# Nanobody substitutions against a bacterial YdhG-like domain-containing protein

Target, the YdhG-like domain-containing protein: MAETSRIDAYLNRLPEDQRTALNRVRKQVRSLLPNAEETISYGMPAFKVGDRAVVWFAGWKAHCSIYPLTDRFLRSHSEALKGFQRTKGSLHFTPAVPIPDDLLAALVRERLGDLEREGPGE

Starting nanobody, numbered sequentially rather than by an antibody scheme: QLQLVESGGGLVQAGGSLRLSCTASGSANIMGWFRQGPGKEREFVASIVVGSGDTYYVDSVKGRFTISRDNAKNTLYLQMNSLKSEDTAVYYCAAARFRDGRVTVHWGKGTRVTVSS

This is the structural model for those sequences.
């Protein structure tokens, strides 16, 4: 079964508002990472470059989430993040209060920068 | 490097219960259980997001298996009830760790579960 079809199946099980919000996230991440593999990892949609996950995103009962939210991103974007709930490594949002496009782009780009600084896995 | 050590596997009769444990040498951000049955590919079973406590289960185990975590002990559990022969597999603990801008993925060596009819 194709990896992309599993993400479609995941999103189709969500309430319509969450499905719409996460499809928007998926589309924007895809545009930023046109060569990344769209896959399911730990039961959640993920974008991978090589063997390394760039981001995961998911819909839960009371919110949506995107991972990882790094300590560096928190420090550099603290003002923009004021309106969003956060747990360890997780940025929470809802269909009513989505992640702004520029903030999502910043998160993905910082992840790519982190991966470049680490170099390829040994 | 995060170390994951599974335990609690064994032989159990169909309809029975078994509890798996996975002790981690440090904290992780996403943890999960995977399994590999005889002659099959490794497949996802359940996951938990550390902190929020959000969980996800593959359909075939939903309602029968419960994933949980003891944060103080860095220990992940899988309570398996109403076991079926198709649950026979080596069960692997896995974790994704977010640290210093890095995401690393770690696997245990697995624990065998055999469900006899």
């Amino acid at each position: 079964m194709a990896e992309t079809s599993r993400i479609d199946a995941y999103l189709n099980r969500l309430p319509e508002d969450q499905r719409t919000a996460l499809n928007r996230v998926r589309k924007q991440v895809r545009s930023l990472l046109p060569n990344a593999e769209e896959t399911i990892s730990y039961g959640m949609p993920a974008f991978k470059v090589g063997d390394r996950a760039v981001v995961w995103f998911a819909g839960w009962k009371a919110h949506c989430s995107i991972y990882p939210l790094t300590d560096r991103f928190l420090r550099s974007h603290s003002e923009a993040l004021k309106g969003f709930q956060r747990t360890k490594g997780s940025l929470h949002f809802t269909p009513a209060v989505p992640i702004p496009d520029d903030l999502l782009a910043a998160l993905v780009r910082e992840r790519l920068g982190d991966l470049e600084r680490e170099g390829p896995g040994e | 490097q995060l170390q994951l050590v599974e335990s609690g596997g064994g032989l159990v009769q169909a309809g029975g219960s078994l509890r798996l444990s996975c002790t981690a040498s440090g904290s992780a951000n996403i943890m999960g259980w995977f399994r590999q049955g005889p002659g099959k590919e490794r497949e996802f079973v359940a996951s938990i997001v550390v902190g929020s406590g959000d969980t996800y289960y593959v359909d075939s185990v939903k309602g029968r298996f419960t994933i949980s975590r003891d944060n103080a002990k860095n220990t992940l559990y899988l309570q398996m009830n109403s076991l079926k022969s198709e649950d026979t597999a080596v069960y692997y603990c896995a974790a994704a760790r977010f640290r210093d801008g890095r995401v690393t993925v770690h696997w245990g060596k697995g624990t065998r579960v055999t469900v006899s009819s």

Every structure and outcome here comes from computation, and none has been measured in an experiment.

## Around the target's Tyr42 and tryptophans

Q: The binder's Ser47 rests against target Tyr42 and hydrogen-bonds to its backbone. How should S47N compare with the starting design, our initial reference?

A: Binding is likely to be greatly impaired. The mutant cannot be placed on the target with confidence, so its contacts are unknown. The longer asparagine may not fit where serine's small hydroxyl reaches the backbone.

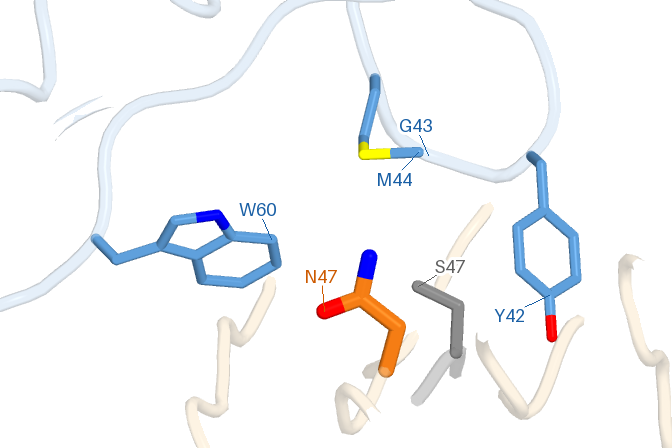
S47N beside target Tyr42, Gly43, Met44 and Trp60, with the old side chain gray, the new one orange and target residues blue. Only one of the repeated predictions is pictured each time, with dashes for its possible hydrogen bonds; the text follows the consensus of the predictions, so the two can differ.

Q: The binder's Asp54 lies against target Trp60 and hydrogen-bonds to His63. Does D54Y help or harm binding?

A: It harms predicted binding severely, and no reliable bound arrangement emerges. A bulky, neutral ring is plausibly a poor replacement for a short carboxylate beside histidine. Asp54 stays.

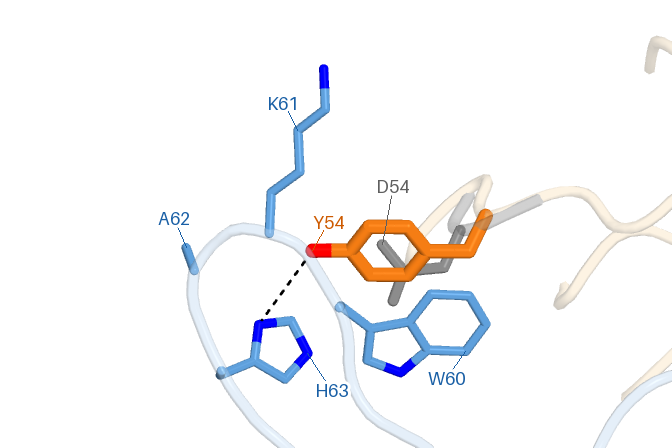
D54Y with target Trp60, Lys61, Ala62 and His63.

Q: The binder's Val103 nestles against target Trp56, Pro68 and Arg111. Does V103T raise, lower or preserve binding?

A: It lowers predicted binding sharply, leaving no trustworthy complex to inspect. Threonine has nearly valine's shape but trades a methyl for a hydroxyl, which suggests that polarity is costly against the target's tryptophan and proline rings.

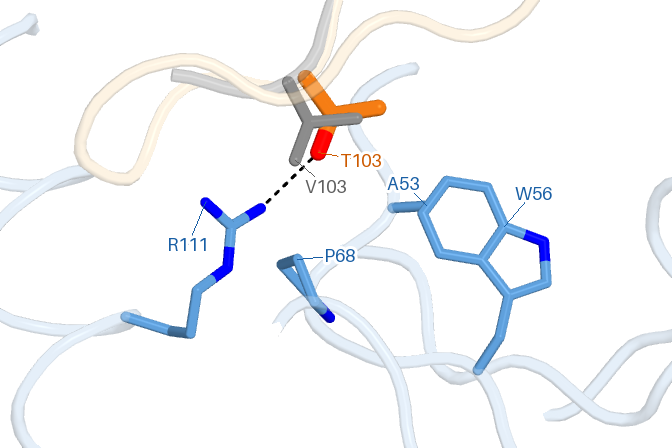
V103T among target Ala53, Trp56, Pro68 and Arg111.

Q: The binder's Met31 only grazes target Tyr42. Would M31V be worth keeping?

A: No, modelled binding declines. Valine grazes the same tyrosine, so the contacts do not explain the loss. The starting design remains the reference.

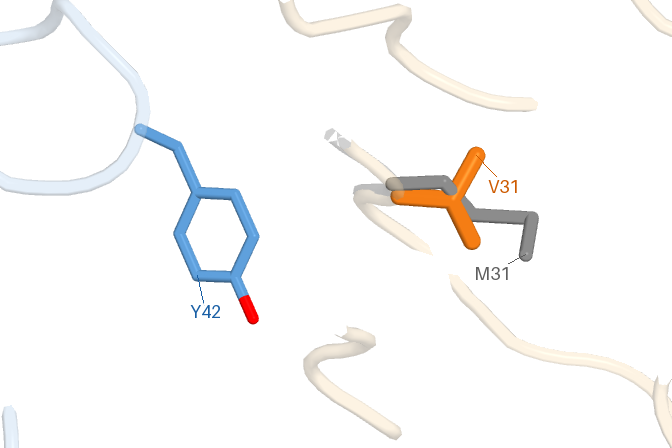
M31V near target Tyr42.

## The binder's CDR3 loop

Q: The binder's Arg102, in its third binding loop (CDR3), leans on target Glu118, forms a salt bridge with it and hydrogen-bonds to it through the binder's backbone. Does the R102S mutant gain or lose affinity?

A: It gains a great deal of predicted affinity and becomes the reference. Ser102 keeps only the backbone hydrogen bond. Meanwhile, binder Asp100 gains hydrogen bonds to the backbone of target Asp71 and Arg72, despite approaching Asp71's negative charge. The smaller residue may let the loop settle in a way that outweighs the lost salt bridge.

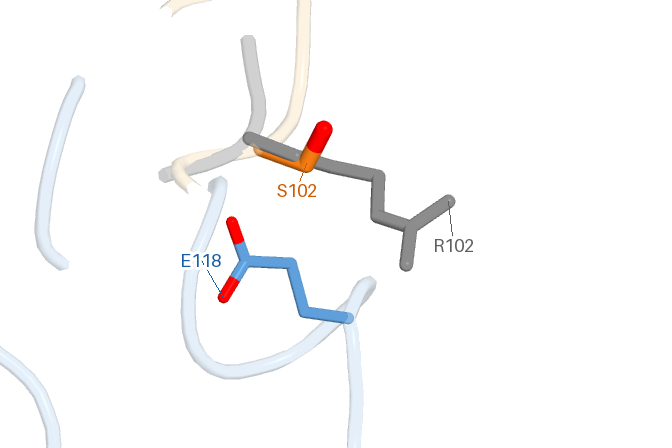
R102S beside target Glu118.

Q: The binder's Ala96 sits against target Tyr42. Does A96L impair binding?

A: No, it improves predicted binding and joins R102S in the reference. Leucine keeps the Tyr42 contact and reaches target Trp56, which binder Ile30 and Phe98 relinquish. Ile30 now meets target Tyr67, and binder Asp100 is no longer close to the charge of target Asp71. The longer hydrocarbon probably fills spare room between the aromatic rings.

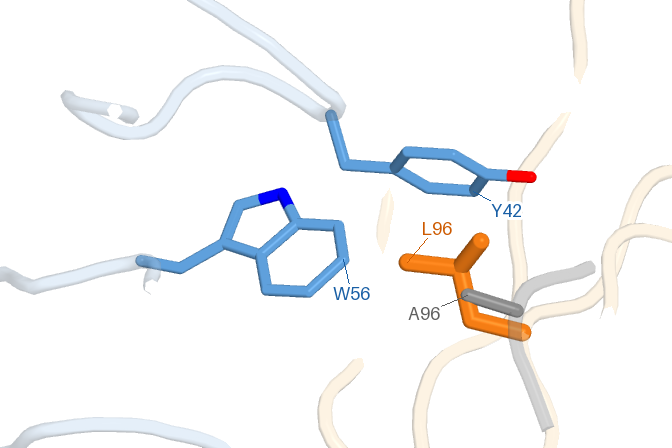
A96L with target Tyr42 and Trp56.

## The rim of the interface

Q: The binder's Gly51 has no consistent contact with the target. What should we expect from G51N?

A: Binding is likely comparable to the reference, and the substitution is not adopted. Asparagine hydrogen-bonds to the backbone of target Lys88, while binder Asp100 again nears target Asp71. A hydrogen bond at the rim may do little more than replace one with water.

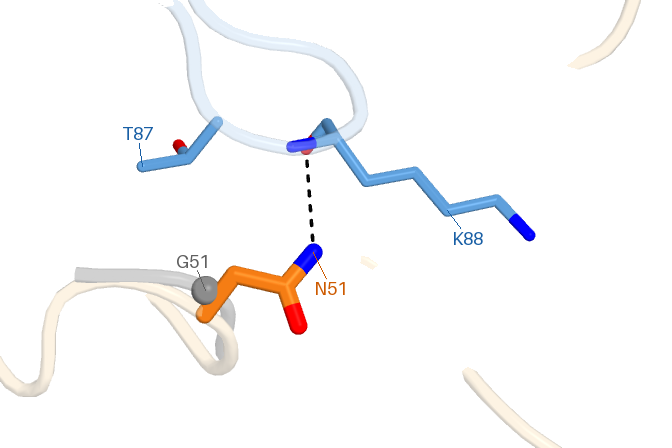
G51N near target Thr87 and Lys88.

Q: In the current reference, binder Ser102 only brushes target Arg111, Asp114 and Glu118. Does S102N help or harm?

A: It harms computed binding, although asparagine presses against Glu118 and hydrogen-bonds to it. Binder Asp100 also approaches the like charge of target Asp71. Both arginine and asparagine engage Glu118 more than serine does, yet fare worse, so small size seems to matter more here than direct contact.

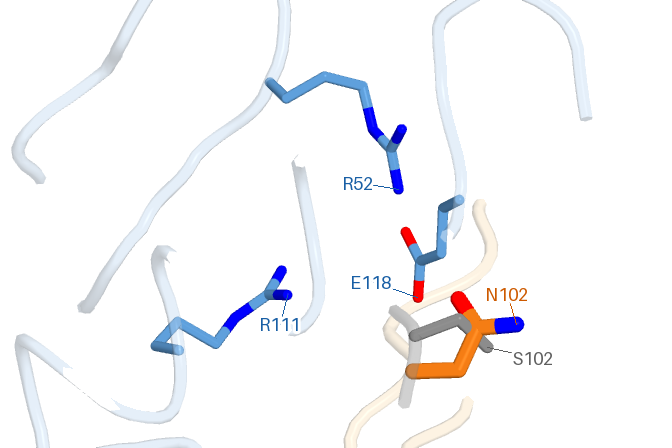
S102N with target Arg52, Arg111 and Glu118.

Q: The binder's Ser52 lightly touches target Thr87 and His92. Does S52G raise, lower or preserve binding?

A: It lowers expected binding greatly. Glycine makes no lasting target contact, but losing such a light touch hardly explains the drop. Its greater backbone freedom may loosen the binder's CDR2 loop.

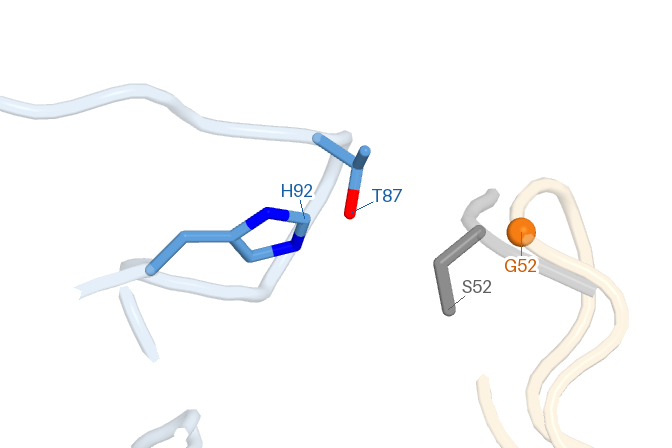
S52G near target Thr87 and His92.

Q: The binder's Gly101 now skims target Arg72, Asp114 and Glu118. Is G101N worth adopting?

A: Not especially; predicted binding barely changes, and glycine stays. Asparagine skims the same residues, and binder Asp100 draws near target Asp71. There appears to be room for this side chain but little for it to grip.

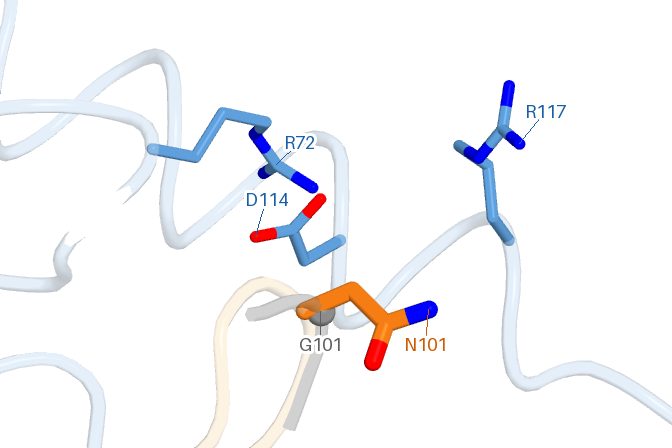
G101N with target Arg72, Asp114 and Arg117.

## The target's aromatic face and neighbouring loops

Q: The binder's Val49 rests on target Tyr67. Does the V49L mutant gain or lose affinity?

A: It loses predicted affinity by a wide margin. Leucine touches target Met44, Trp60 and Tyr67, and binder Ser102 settles against target Glu118. However, binder Ile30 leaves Tyr67, and hydrogen bonds vanish from binder Asp54 to target His63 and from the binder's Ala95 backbone to target Tyr42. The added bulk probably pushes its neighbours out of place.

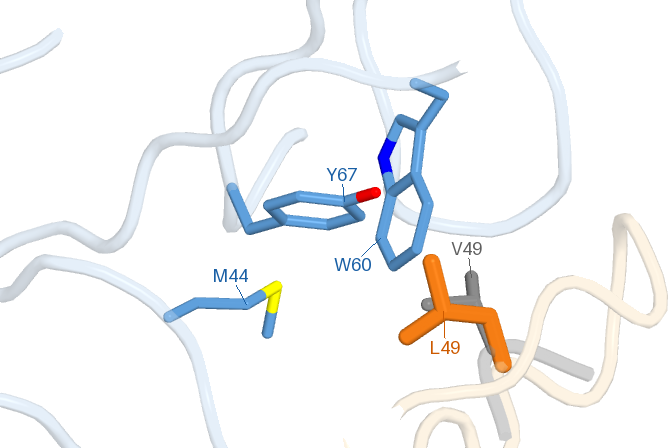
V49L among target Met44, Trp60 and Tyr67.

Q: The binder's Ala94 lies against target Tyr42. Does A94M impair binding?

A: Yes, modelled binding is badly impaired, and the mutant has no dependable position on the target. Alanine's methyl probably leaves just enough space for the tyrosine, space that a long methionine would crowd.

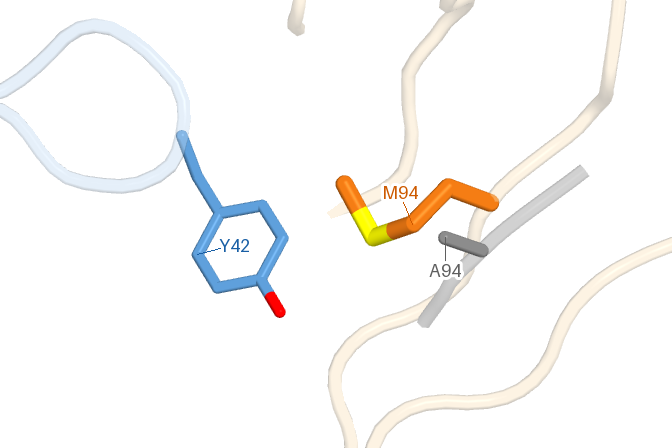
A94M beside target Tyr42.

Q: The binder's Phe98 fits against target Tyr67, Pro68 and Gly89. What is the expected outcome of F98W?

A: Binding is likely impaired relative to the reference. Tryptophan keeps those contacts and adds a hydrogen bond to the Gly89 backbone. But binder Ile30 loses Tyr67, and binder Asp100 trades its bonds to the backbone of target Asp71 and Arg72 for a bond from its own backbone to Arg72. Accommodating the larger ring may shift the loop unfavourably.

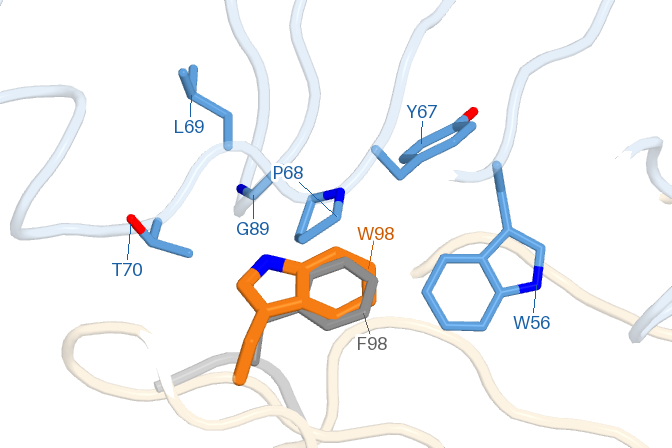
F98W with target Trp56, Tyr67, Pro68 and Gly89.

Q: The binder's Asn29 makes only glancing contact with target Lys88 and Gly89. Does N29T help or harm?

A: It does substantial harm to predicted binding. Threonine makes the same glancing contacts, while binder Phe98 regains target Trp56 and binder Asp100 nears target Asp71. These shifts do not explain so large a loss. Perhaps the loop needs a backbone shape that asparagine adopts more easily than branched threonine.

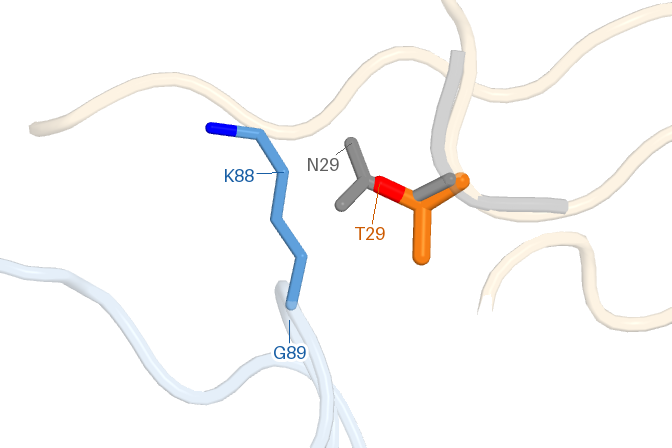
N29T near target Lys88 and Gly89.

Q: The binder's Val105 makes no regular contact with the target. Does V105E raise, lower or preserve binding?

A: It raises computed binding and is carried forward with R102S and A96L. Glutamate lies against target Tyr42 and hydrogen-bonds to it, while the binder's Ala95 backbone gives up its bond to that residue. The carboxylate may be a better partner for the tyrosine hydroxyl.

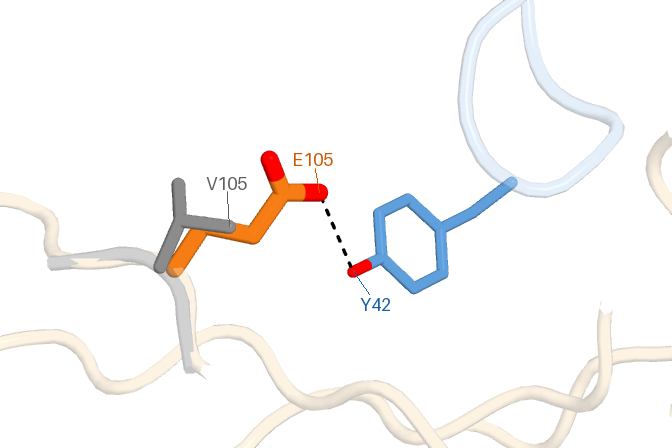
V105E beside target Tyr42.

## The target's Trp60 and Trp56 patches

Q: In this updated reference, binder Asp54 still touches target Trp60 and hydrogen-bonds to His63. Would D54Y be worth keeping here?

A: No, predicted binding declines steeply, as it does in the starting design. This time the contacts are visible: tyrosine lies against both residues and still hydrogen-bonds to His63, but binder Tyr56 loses its hold on Trp60. Crowding by the ring, loss of the negative charge, or both could be responsible.

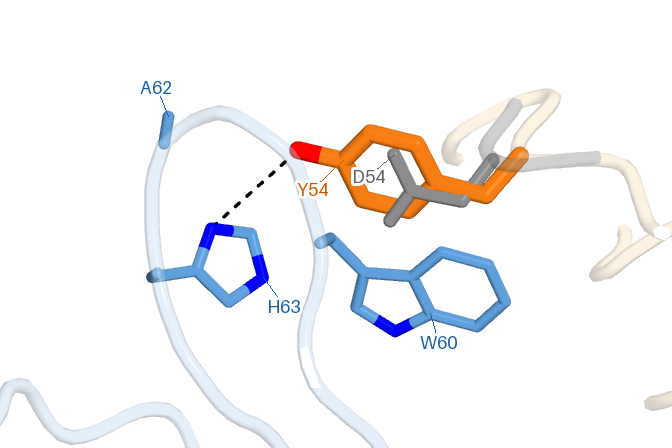
D54Y with target Trp60, Ala62 and His63.

Q: The binder's Val103 still sits against target Trp56, Pro68 and Arg111. Does the V103D mutant gain or lose affinity?

A: It suffers a large predicted loss. Aspartate abandons that patch, and its backbone hydrogen-bonds to target Glu118. Other hydrogen bonds appear elsewhere, but binder Val49, Asp54 and Tyr56 lose their respective contacts with target Tyr67, His63 and Trp60. Together with V103T, this suggests that the site needs a nonpolar side chain despite the nearby arginine.

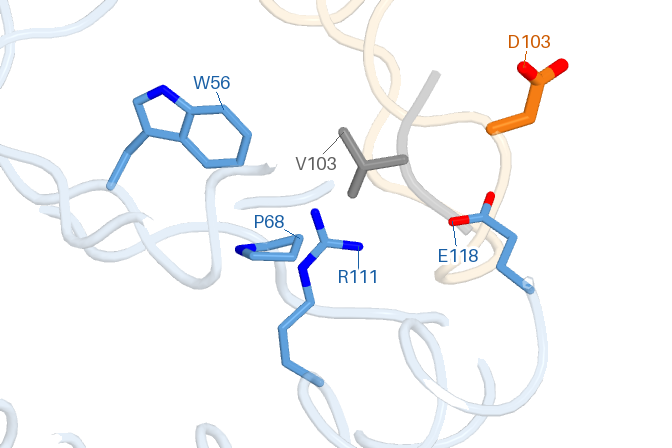
V103D among target Trp56, Pro68, Arg111 and Glu118.

## The whole interface

The highest-ranked mutant is A96L+R102S+V105E, which has a confidently modelled interface and is predicted to bind far better than the start.

Its sequence: QLQLVESGGGLVQAGGSLRLSCTASGSANIMGWFRQGPGKEREFVASIVVGSGDTYYVDSVKGRFTISRDNAKNTLYLQMNSLKSEDTAVYYCAALRFRDGSVTEHWGKGTRVTVSS

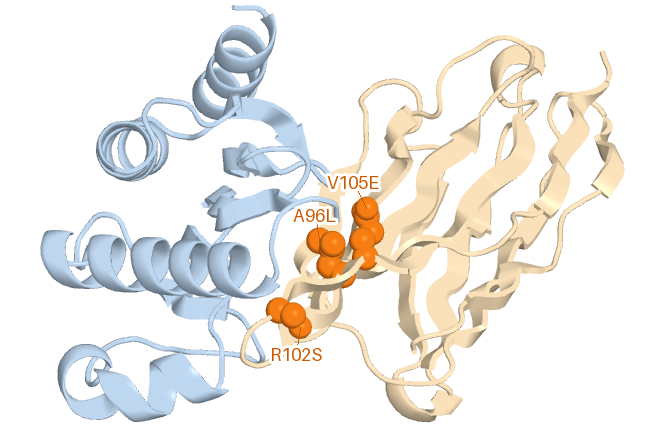
The whole A96L+R102S+V105E complex, with the target pale blue, the binder pale orange and the substituted side chains as orange spheres.

The predictions favor a binder that encloses target Tyr42. Binder Ile30, Phe34 and Phe44 supply nonpolar walls, Ser47 and Ala94 stay small, Leu96 reaches across to target Trp56, and Glu105 offers a hydrogen bond.

Across the target's Trp56, Tyr67 and Pro68, they favor nonpolar side chains of the right size: valine at binder positions 49 and 103, and phenylalanine at 98. Target Trp60 is held by binder Tyr56 and the compact, acidic Asp54, which also bonds to target His63. At the rim, the preference is for a small serine at binder position 102, with Asp100 reaching the target's backbone, and for retaining Asn29, Met31 and Ser52 despite their faint contacts.

The predictions argue against extra bulk at binder positions 47, 49, 54, 94, 98 and 102, and against polarity at 103. They also caution against judging a substitution by its own new contacts, since these can come at the expense of its neighbours' contacts.